Scientist: A lysine juts from a helix of our target, a GYD domain-containing protein from Pseudomonadota, and meets both acidic side chains and backbone of a nanobody binder.

The target sequence is: MTTFFMFGSYSKESLEGIDALRTEKAKKLIQDAGGETVGIYTLLGSTDLVLIVKLPDIEAAAKISLGLSRLTGARFQTAPALDIDTFDALAAE

The starting nanobody is: QVQLVESGGGLVQVGGSLRLSCVVSGSDASLHLLGWYRQAPGKRREMVADIGPSGGSDYAGSVKGRFTISRDNAKKTSYLQMNNVKPEDTGVYYCRLYDPGGYWGQGTQVTVSS

Modelled complex:
Amino acid sequence: MTTFFMFGSYSKESLEGIDALRTEKAKKLIQDAGGETVGIYTLLGSTDLVLIVKLPDIEAAAKISLGLSRLTGARFQTAPALDIDTFDALAAE
Amino acid sequence: QVQLVESGGGLVQVGGSLRLSCVVSGSDASLHLLGWYRQAPGKRREMVADIGPSGGSDYAGSVKGRFTISRDNAKKTSYLQMNNVKPEDTGVYYCRLYDPGGYWGQGTQVTVSS
Repeated sequence: MTTFFMFGSYSKESLEGIDALRTEKAKKLIQDAGGETVGIYTLLGSTDLVLIVKLPDIEAAAKISLGLSRLTGARFQTAPALDIDTFDALAAE
Repeated sequence: QVQLVESGGGLVQVGGSLRLSCVVSGSDASLHLLGWYRQAPGKRREMVADIGPSGGSDYAGSVKGRFTISRDNAKKTSYLQMNNVKPEDTGVYYCRLYDPGGYWGQGTQVTVSS
């Protein structure tokens, strides 16, 4: 399982359709892909939301990026993430 | 143009079975959540079941254990198998594609008779 940060930005049209049902269905898409939702946050900046998820691999992350885009109308930028303890261990080598 | 077309509705006796189908056209539905809803006369449209791209499914409590949702991504089709139907299951059944456009089928009538 790899952690991904998925940063989403809504278009003007997508903002008209935002509701709580969308959040429930986003979690379902992630679970269906064998993933886990760590957190979902609304951001008060140039990016509108971030999903922090654990997914099996890059292929799952790509499918979820497409699926969430189709569900929400948001565009996503996705980054794989390392746990800070893992990064610190690598840096100590 | 996205279209959803339900079929398989009709008259069914209490305790009987019926299978509904929904074909999605004009969109690659393979990465979408798909759902089935129903509306009884005088009531709000309610969720019956939904299903993810990999087959993960959820059900309303009133149909759990009696209804099964499935999908065939190659055929862009969702199915609702209705077993052991009850009079309370009477209504118009709608399929749904979850996206910002909010696409629904036109509905198919299911009538449960004693």

How do they fit together?

Colleague: Every structure and binding outcome here is computed, not measured. Numbering sequentially along each chain, that lysine is Lys28. It forms salt bridges with the binder's CDR2 residues Asp50 and Asp58, while the CDR2 backbone hydrogen-bonds to target Lys28 and Asp32. In CDR1, Leu33 rests against target Lys25, Lys28 and Leu29. In CDR3, Pro100 meets target Leu71 and Thr72.

Scientist: With that as the baseline, is G56Y with D58W likely to gain or lose affinity?

Colleague: It is predicted to lose a great deal. Binder Gly56 hydrogen-bonds to target Lys28 and Asp32, and Asp58 pairs with that lysine. With aromatics at both positions, no reliable complex emerges. Lost charge and added bulk are both plausible causes.

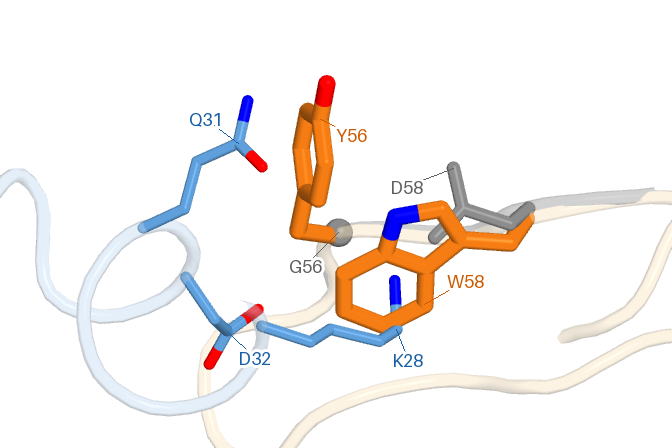
G56Y and D58W overlaid on the earlier pose near target Lys28, Gln31 and Asp32, with old side chains gray, new ones orange and target residues blue. In every panel, a dashed line is a polar contact in that particular model; the discussion ignores those that don't recur across predictions.

Scientist: How do you rate G55T with D99V for affinity?

Colleague: Strongly negative, by prediction. Binder Gly55 makes a backbone hydrogen bond to target Asp32, while Asp99 in CDR3 only grazes target Arg70 and Leu71. The edited binder cannot be placed reliably. Branched threonine may strain CDR2, but the edits are not separated.

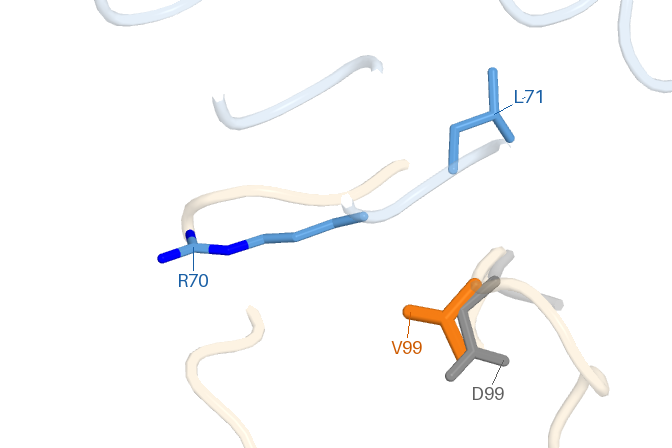
D99V overlaid on the earlier pose, near target Arg70 and Leu71.

Scientist: Should G56L with P100I bind worse than the baseline?

Colleague: No, it is expected to bind better, and becomes the baseline. Binder Leu56 adds side-chain contact with target Gln31 and Asp32, keeping the backbone bond to Asp32 though not to Lys28. Binder Ile100 lies against target Gly17, Thr72 and Gly73 and hydrogen-bonds to Arg70, backbone to backbone. Replacing proline frees a backbone NH, which may help, though either edit could supply the gain.

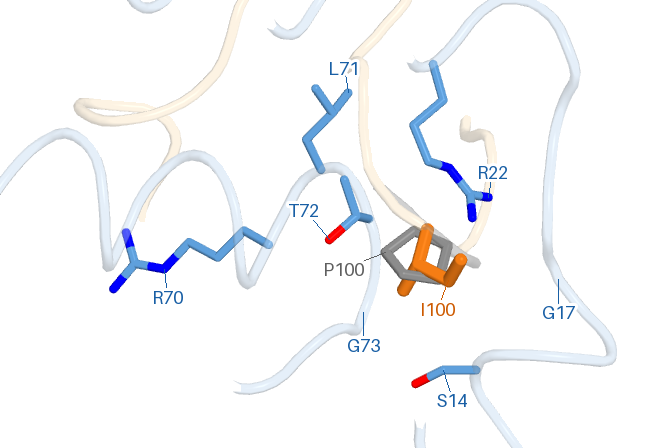
P100I beside target Gly17, Arg70, Thr72 and Gly73.

Scientist: Is binding enhanced by D50G with I100P?

Colleague: No, predicted binding is greatly diminished, with no convincing arrangement. Glycine removes the binder carboxylate that pairs with target Lys25 and Lys28, and proline may disrupt the backbone bond to target Arg70. The starting design tolerates Pro100, so I suspect the lost charge, without proof.

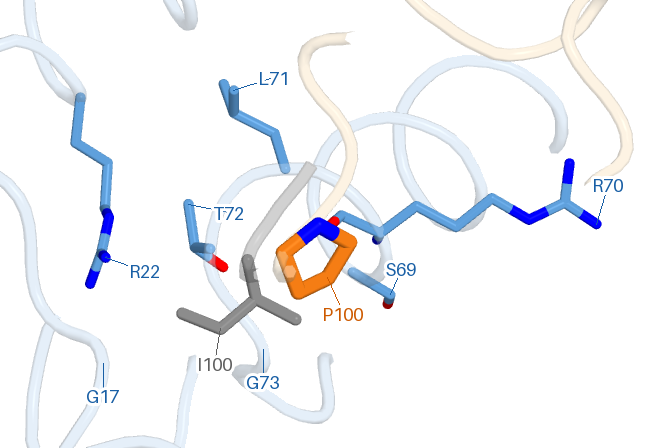
I100P overlaid on the earlier pose, near target Arg70, Leu71 and Thr72.

Scientist: Judge L33R with D58N: does binding drop?

Colleague: Yes, modelled binding drops sharply, and the binder's position becomes uncertain. Arginine brings positive charge where binder Leu33 touches target Lys25, Lys28 and Leu29, while asparagine neutralizes a partner of Lys28. Both probably suit this basic patch poorly.

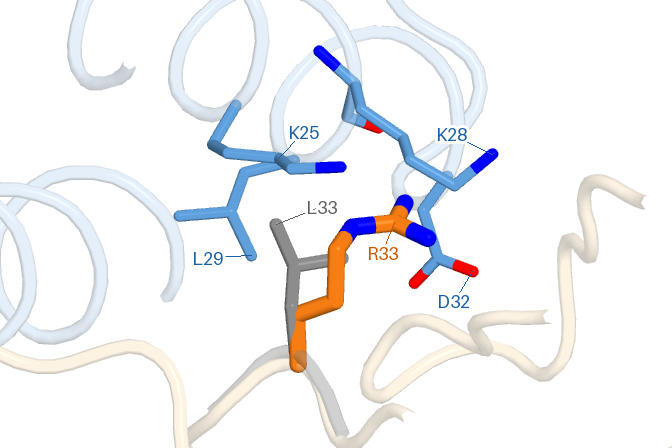
L33R overlaid on the earlier pose, near target Lys25, Lys28 and Leu29.

Scientist: What is the effect of P53M?

Colleague: Negative, and heavily so in the prediction. Binder Pro53 sits against target Leu29, whereas the methionine design finds no dependable fit. Proline's compact ring may both fit that surface and hold the CDR2 turn in shape.

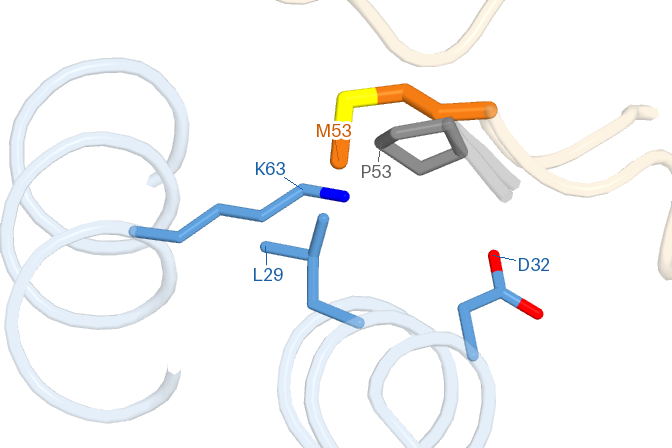
P53M beside target Leu29, Asp32 and Lys63.

Scientist: Would D58R with Y98D gain or lose affinity?

Colleague: A large loss is expected, with no trustworthy complex. The first edit reverses the charge facing target Lys28. The second removes a CDR3 ring lying along target Lys25. Repulsion and lost packing could both contribute.

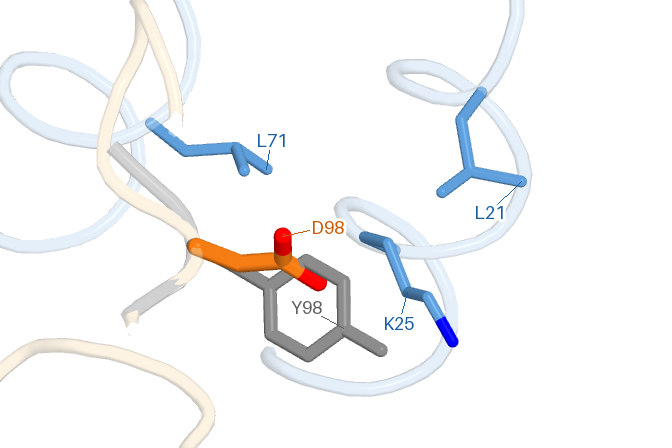
Y98D overlaid on the earlier pose, near target Leu21, Lys25 and Leu71.

Scientist: Is S57Y positive, negative or null for affinity?

Colleague: Very negative, as computed. Binder Ser57 only brushes target Lys28, and tyrosine makes no consistent contact with the target. The contacts don't explain so large a loss.

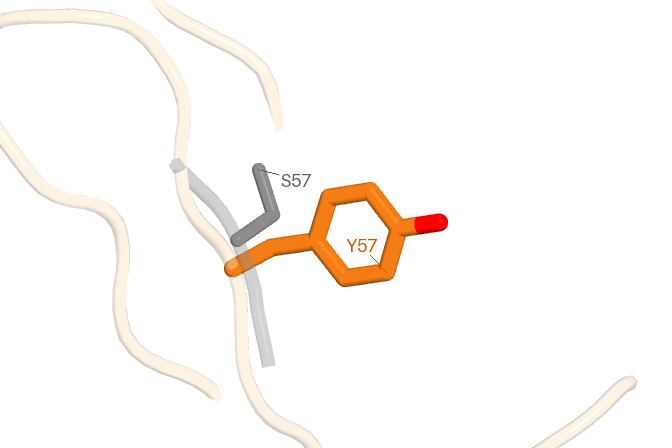
S57Y, with no target residue close enough to draw.

Scientist: Should L33I bind worse than the baseline?

Colleague: No, it is predicted to bind better, and the edit stays. Binder Ile33 touches the same target residues as leucine: Lys25, Lys28 and Leu29. Elsewhere, binder Ile100 trades target Gly17 for Ser14. Branching nearer the backbone may give a snugger fit against the leucine and the lysines' hydrocarbon stems.

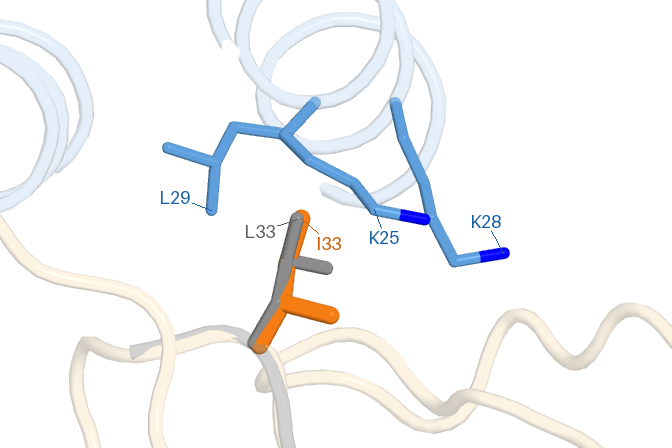
L33I beside target Lys25, Lys28 and Leu29.

Scientist: Does G55H enhance binding?

Colleague: No, predicted binding is essentially unaltered, so the baseline stands. Binder His55 keeps the backbone bond to target Asp32, although binder Pro53 loses touch with that aspartate. The new ring appears tolerated without adding anything.

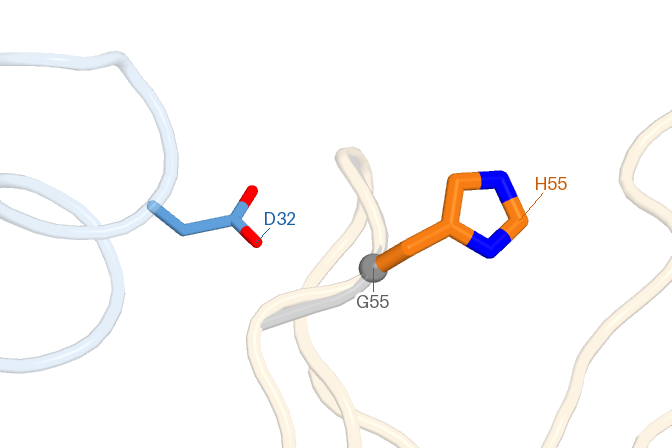
G55H beside target Asp32.

Scientist: Judge G55H together with I100W: does binding drop?

Colleague: No, it climbs in the prediction, and both edits enter the baseline. Binder Trp100 keeps isoleucine's contacts with target Ser14, Thr72 and Gly73 and its backbone bonds to Arg70 and Leu71, and now also presses against Glu13 and Arg70. Binder His55 behaves as before. Since G55H alone is neutral, tryptophan's broad ring probably supplies the gain by covering more surface.

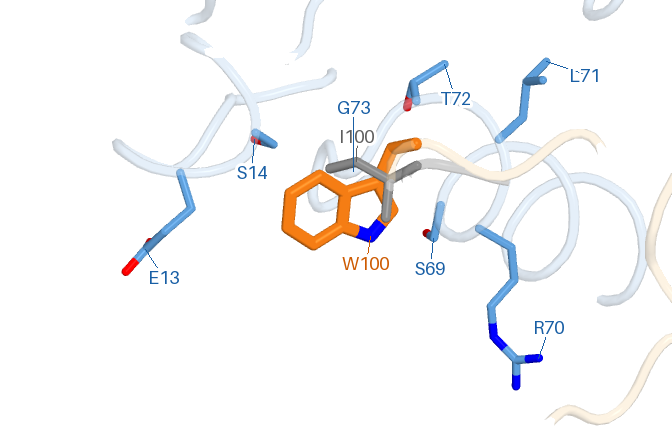
I100W beside target Glu13, Ser14, Arg70, Thr72 and Gly73.

Scientist: Briefly, what is the effect of L56F with D99Y?

Colleague: Negative, by a wide computed margin. Binder Phe56 retains what leucine has in this baseline: backbone bonds to target Lys28 and Asp32, and contact with Gln31 and Asp32. Binder Tyr99 leans on target Arg70, which aspartate hardly reaches. These contacts leave the loss unexplained.

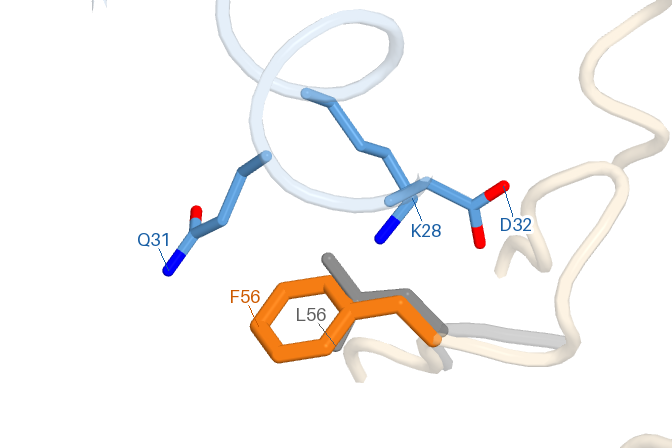
L56F beside target Lys28, Gln31 and Asp32.

Scientist: Assess D50E with R96S: a gain or a loss of affinity?

Colleague: A steep predicted loss, with no settled placement. Glutamate keeps binder Asp50's charge, but its extra length may misalign it with target Lys25 and Lys28. Serine removes the salt bridge from Arg96 in CDR3 to target Asp19. Either could be responsible.

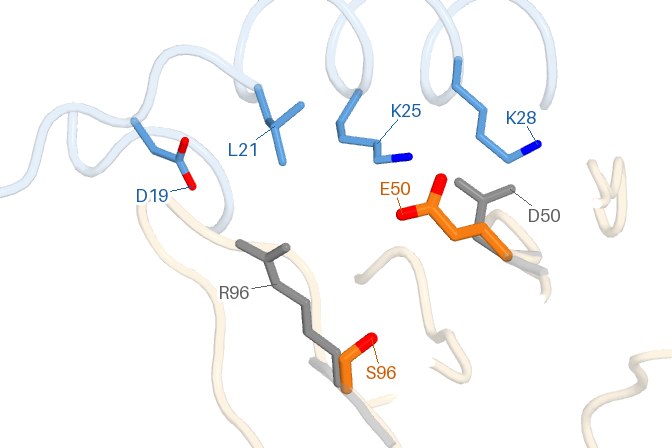
D50E and R96S overlaid on the earlier pose, near target Asp19, Lys25 and Lys28.

Scientist: How would you rate I33F with R96A?

Colleague: Strongly negative in the model, which gives no credible complex. Phenylalanine may be too large for binder Ile33's place against target Lys25, Lys28 and Leu29, and alanine cannot pair with target Asp19. Their shares of the loss are unknown.

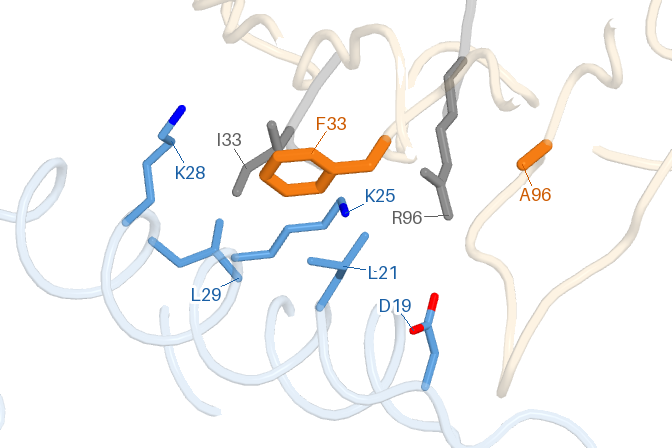
I33F and R96A beside target Asp19, Lys25, Lys28 and Leu29.

Scientist: Should D58A bind worse than the baseline?

Colleague: Yes, it is expected to bind far worse. Alanine removes binder Asp58's salt bridge to target Lys28, and this edit alone leaves the docking uncertain. That suggests the charge pair is an anchor, consistent with the designs carrying tryptophan, asparagine or arginine there.

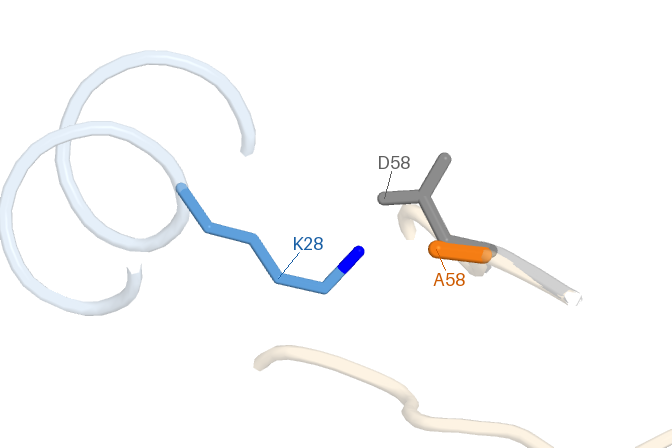
D58A overlaid on the earlier pose, near target Lys28.

Scientist: Is binding enhanced by G52K with L56V?

Colleague: No, it is much diminished in the prediction, with no clear binding mode. Binder Gly52 skims target Lys28 and Asp32, so lysine may crowd that gap. Valine may also reach target Gln31 and Asp32 less well than binder Leu56 does.

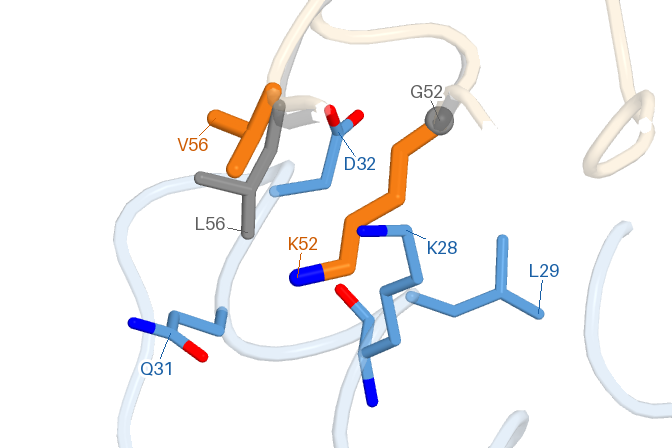
G52K and L56V overlaid on the earlier pose, near target Lys28, Gln31 and Asp32.

Scientist: Does binding drop with H55V?

Colleague: Yes, computed binding drops steeply. Binder His55 has a backbone bond to target Asp32, whereas valine loses it and scarcely meets that residue. Glycine and histidine both work here, while the valine and threonine designs fare badly, so branching at the beta carbon probably distorts this turn.

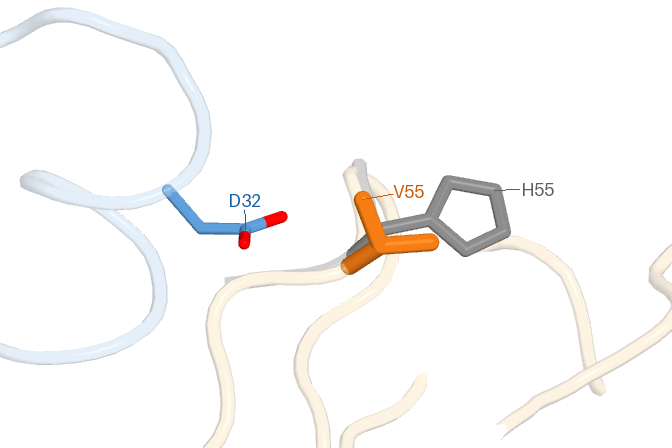
H55V beside target Asp32.

Scientist: What does G52R do to binding?

Colleague: Negative, severely so as modelled. Binder Gly52 sits lightly beside target Lys28 and Asp32, and with arginine no reliable fit appears. As in the lysine design, a long positive side chain may lack room or repel target Lys28.

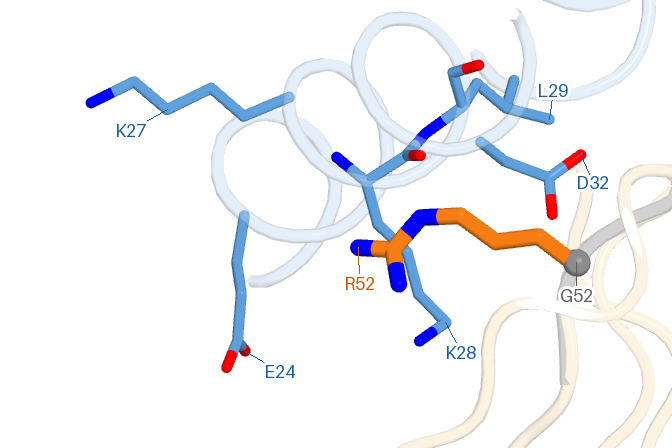
G52R overlaid on the earlier pose, near target Lys28, Leu29 and Asp32.

Scientist: Is P53S with D58A likely to gain or lose affinity?

Colleague: It is predicted to lose heavily, and the complex is poorly defined. The binder gives up the ring against target Leu29 and the carboxylate facing target Lys28. D58A alone already causes a large loss, so this says little about serine.

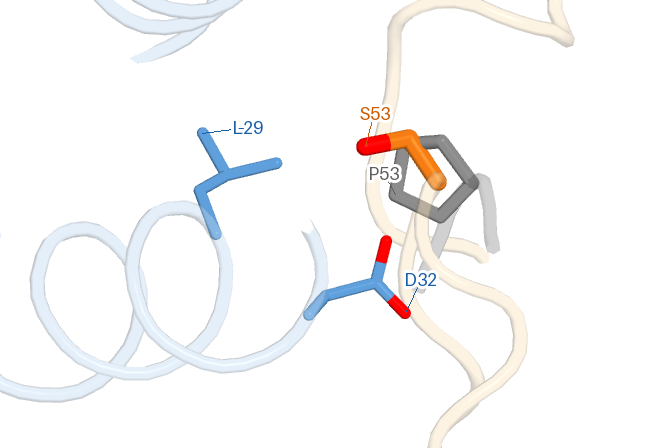
P53S overlaid on the earlier pose, near target Leu29 and Asp32.

Scientist: Which design comes out best overall?

Colleague: The one carrying L33I, G55H, G56L and P100W. It is predicted to bind far better than the start, with a confidently modelled interface.

Its sequence is: QVQLVESGGGLVQVGGSLRLSCVVSGSDASLHILGWYRQAPGKRREMVADIGPSHLSDYAGSVKGRFTISRDNAKKTSYLQMNNVKPEDTGVYYCRLYDWGGYWGQGTQVTVSS

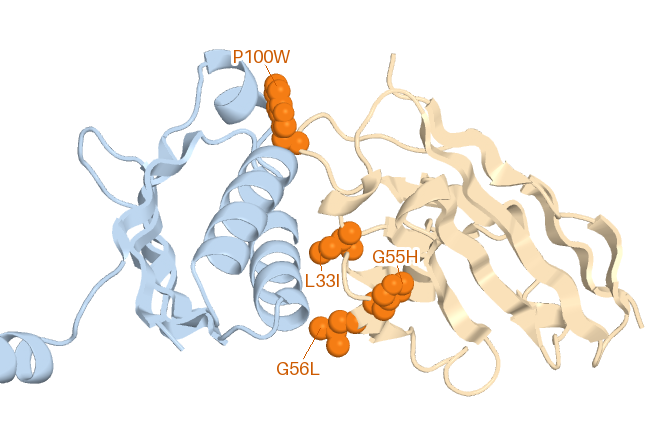
The final complex, with the target pale blue, the binder pale orange and side chains that differ from the start as orange spheres.

Scientist: So what does this target want from a binder?

Colleague: The predictions favor matched charges with closely fitted packing around them. Binder Asp50 and Asp58 meet target Lys28, with Asp50 also reaching Lys25, and binder Arg96 meets target Asp19. The evidence is clearest for Asp58, since the others change only in paired edits.

For packing, they favor isoleucine at binder position 33 and proline at 53 against target Leu29, leucine at 56 beside target Gln31 and Asp32, and a broad tryptophan at 100, its backbone bonded to target Arg70 and Leu71. Binder Leu31 and His32, never edited, also touch target Arg70, and binder Tyr98 lies along target Lys25.

In CDR2, they favor a backbone that can hydrogen-bond to target Asp32, with glycine or histidine at 55, and Gly52 and Ser57 retained. Avoid beta-branching at 55, lost acids or added positive charge near the target's lysines, and bulk for its own sake: an aromatic appears to help at 100, but every design placing one at 33, 56, 57, 58 or 99 is predicted to bind far worse.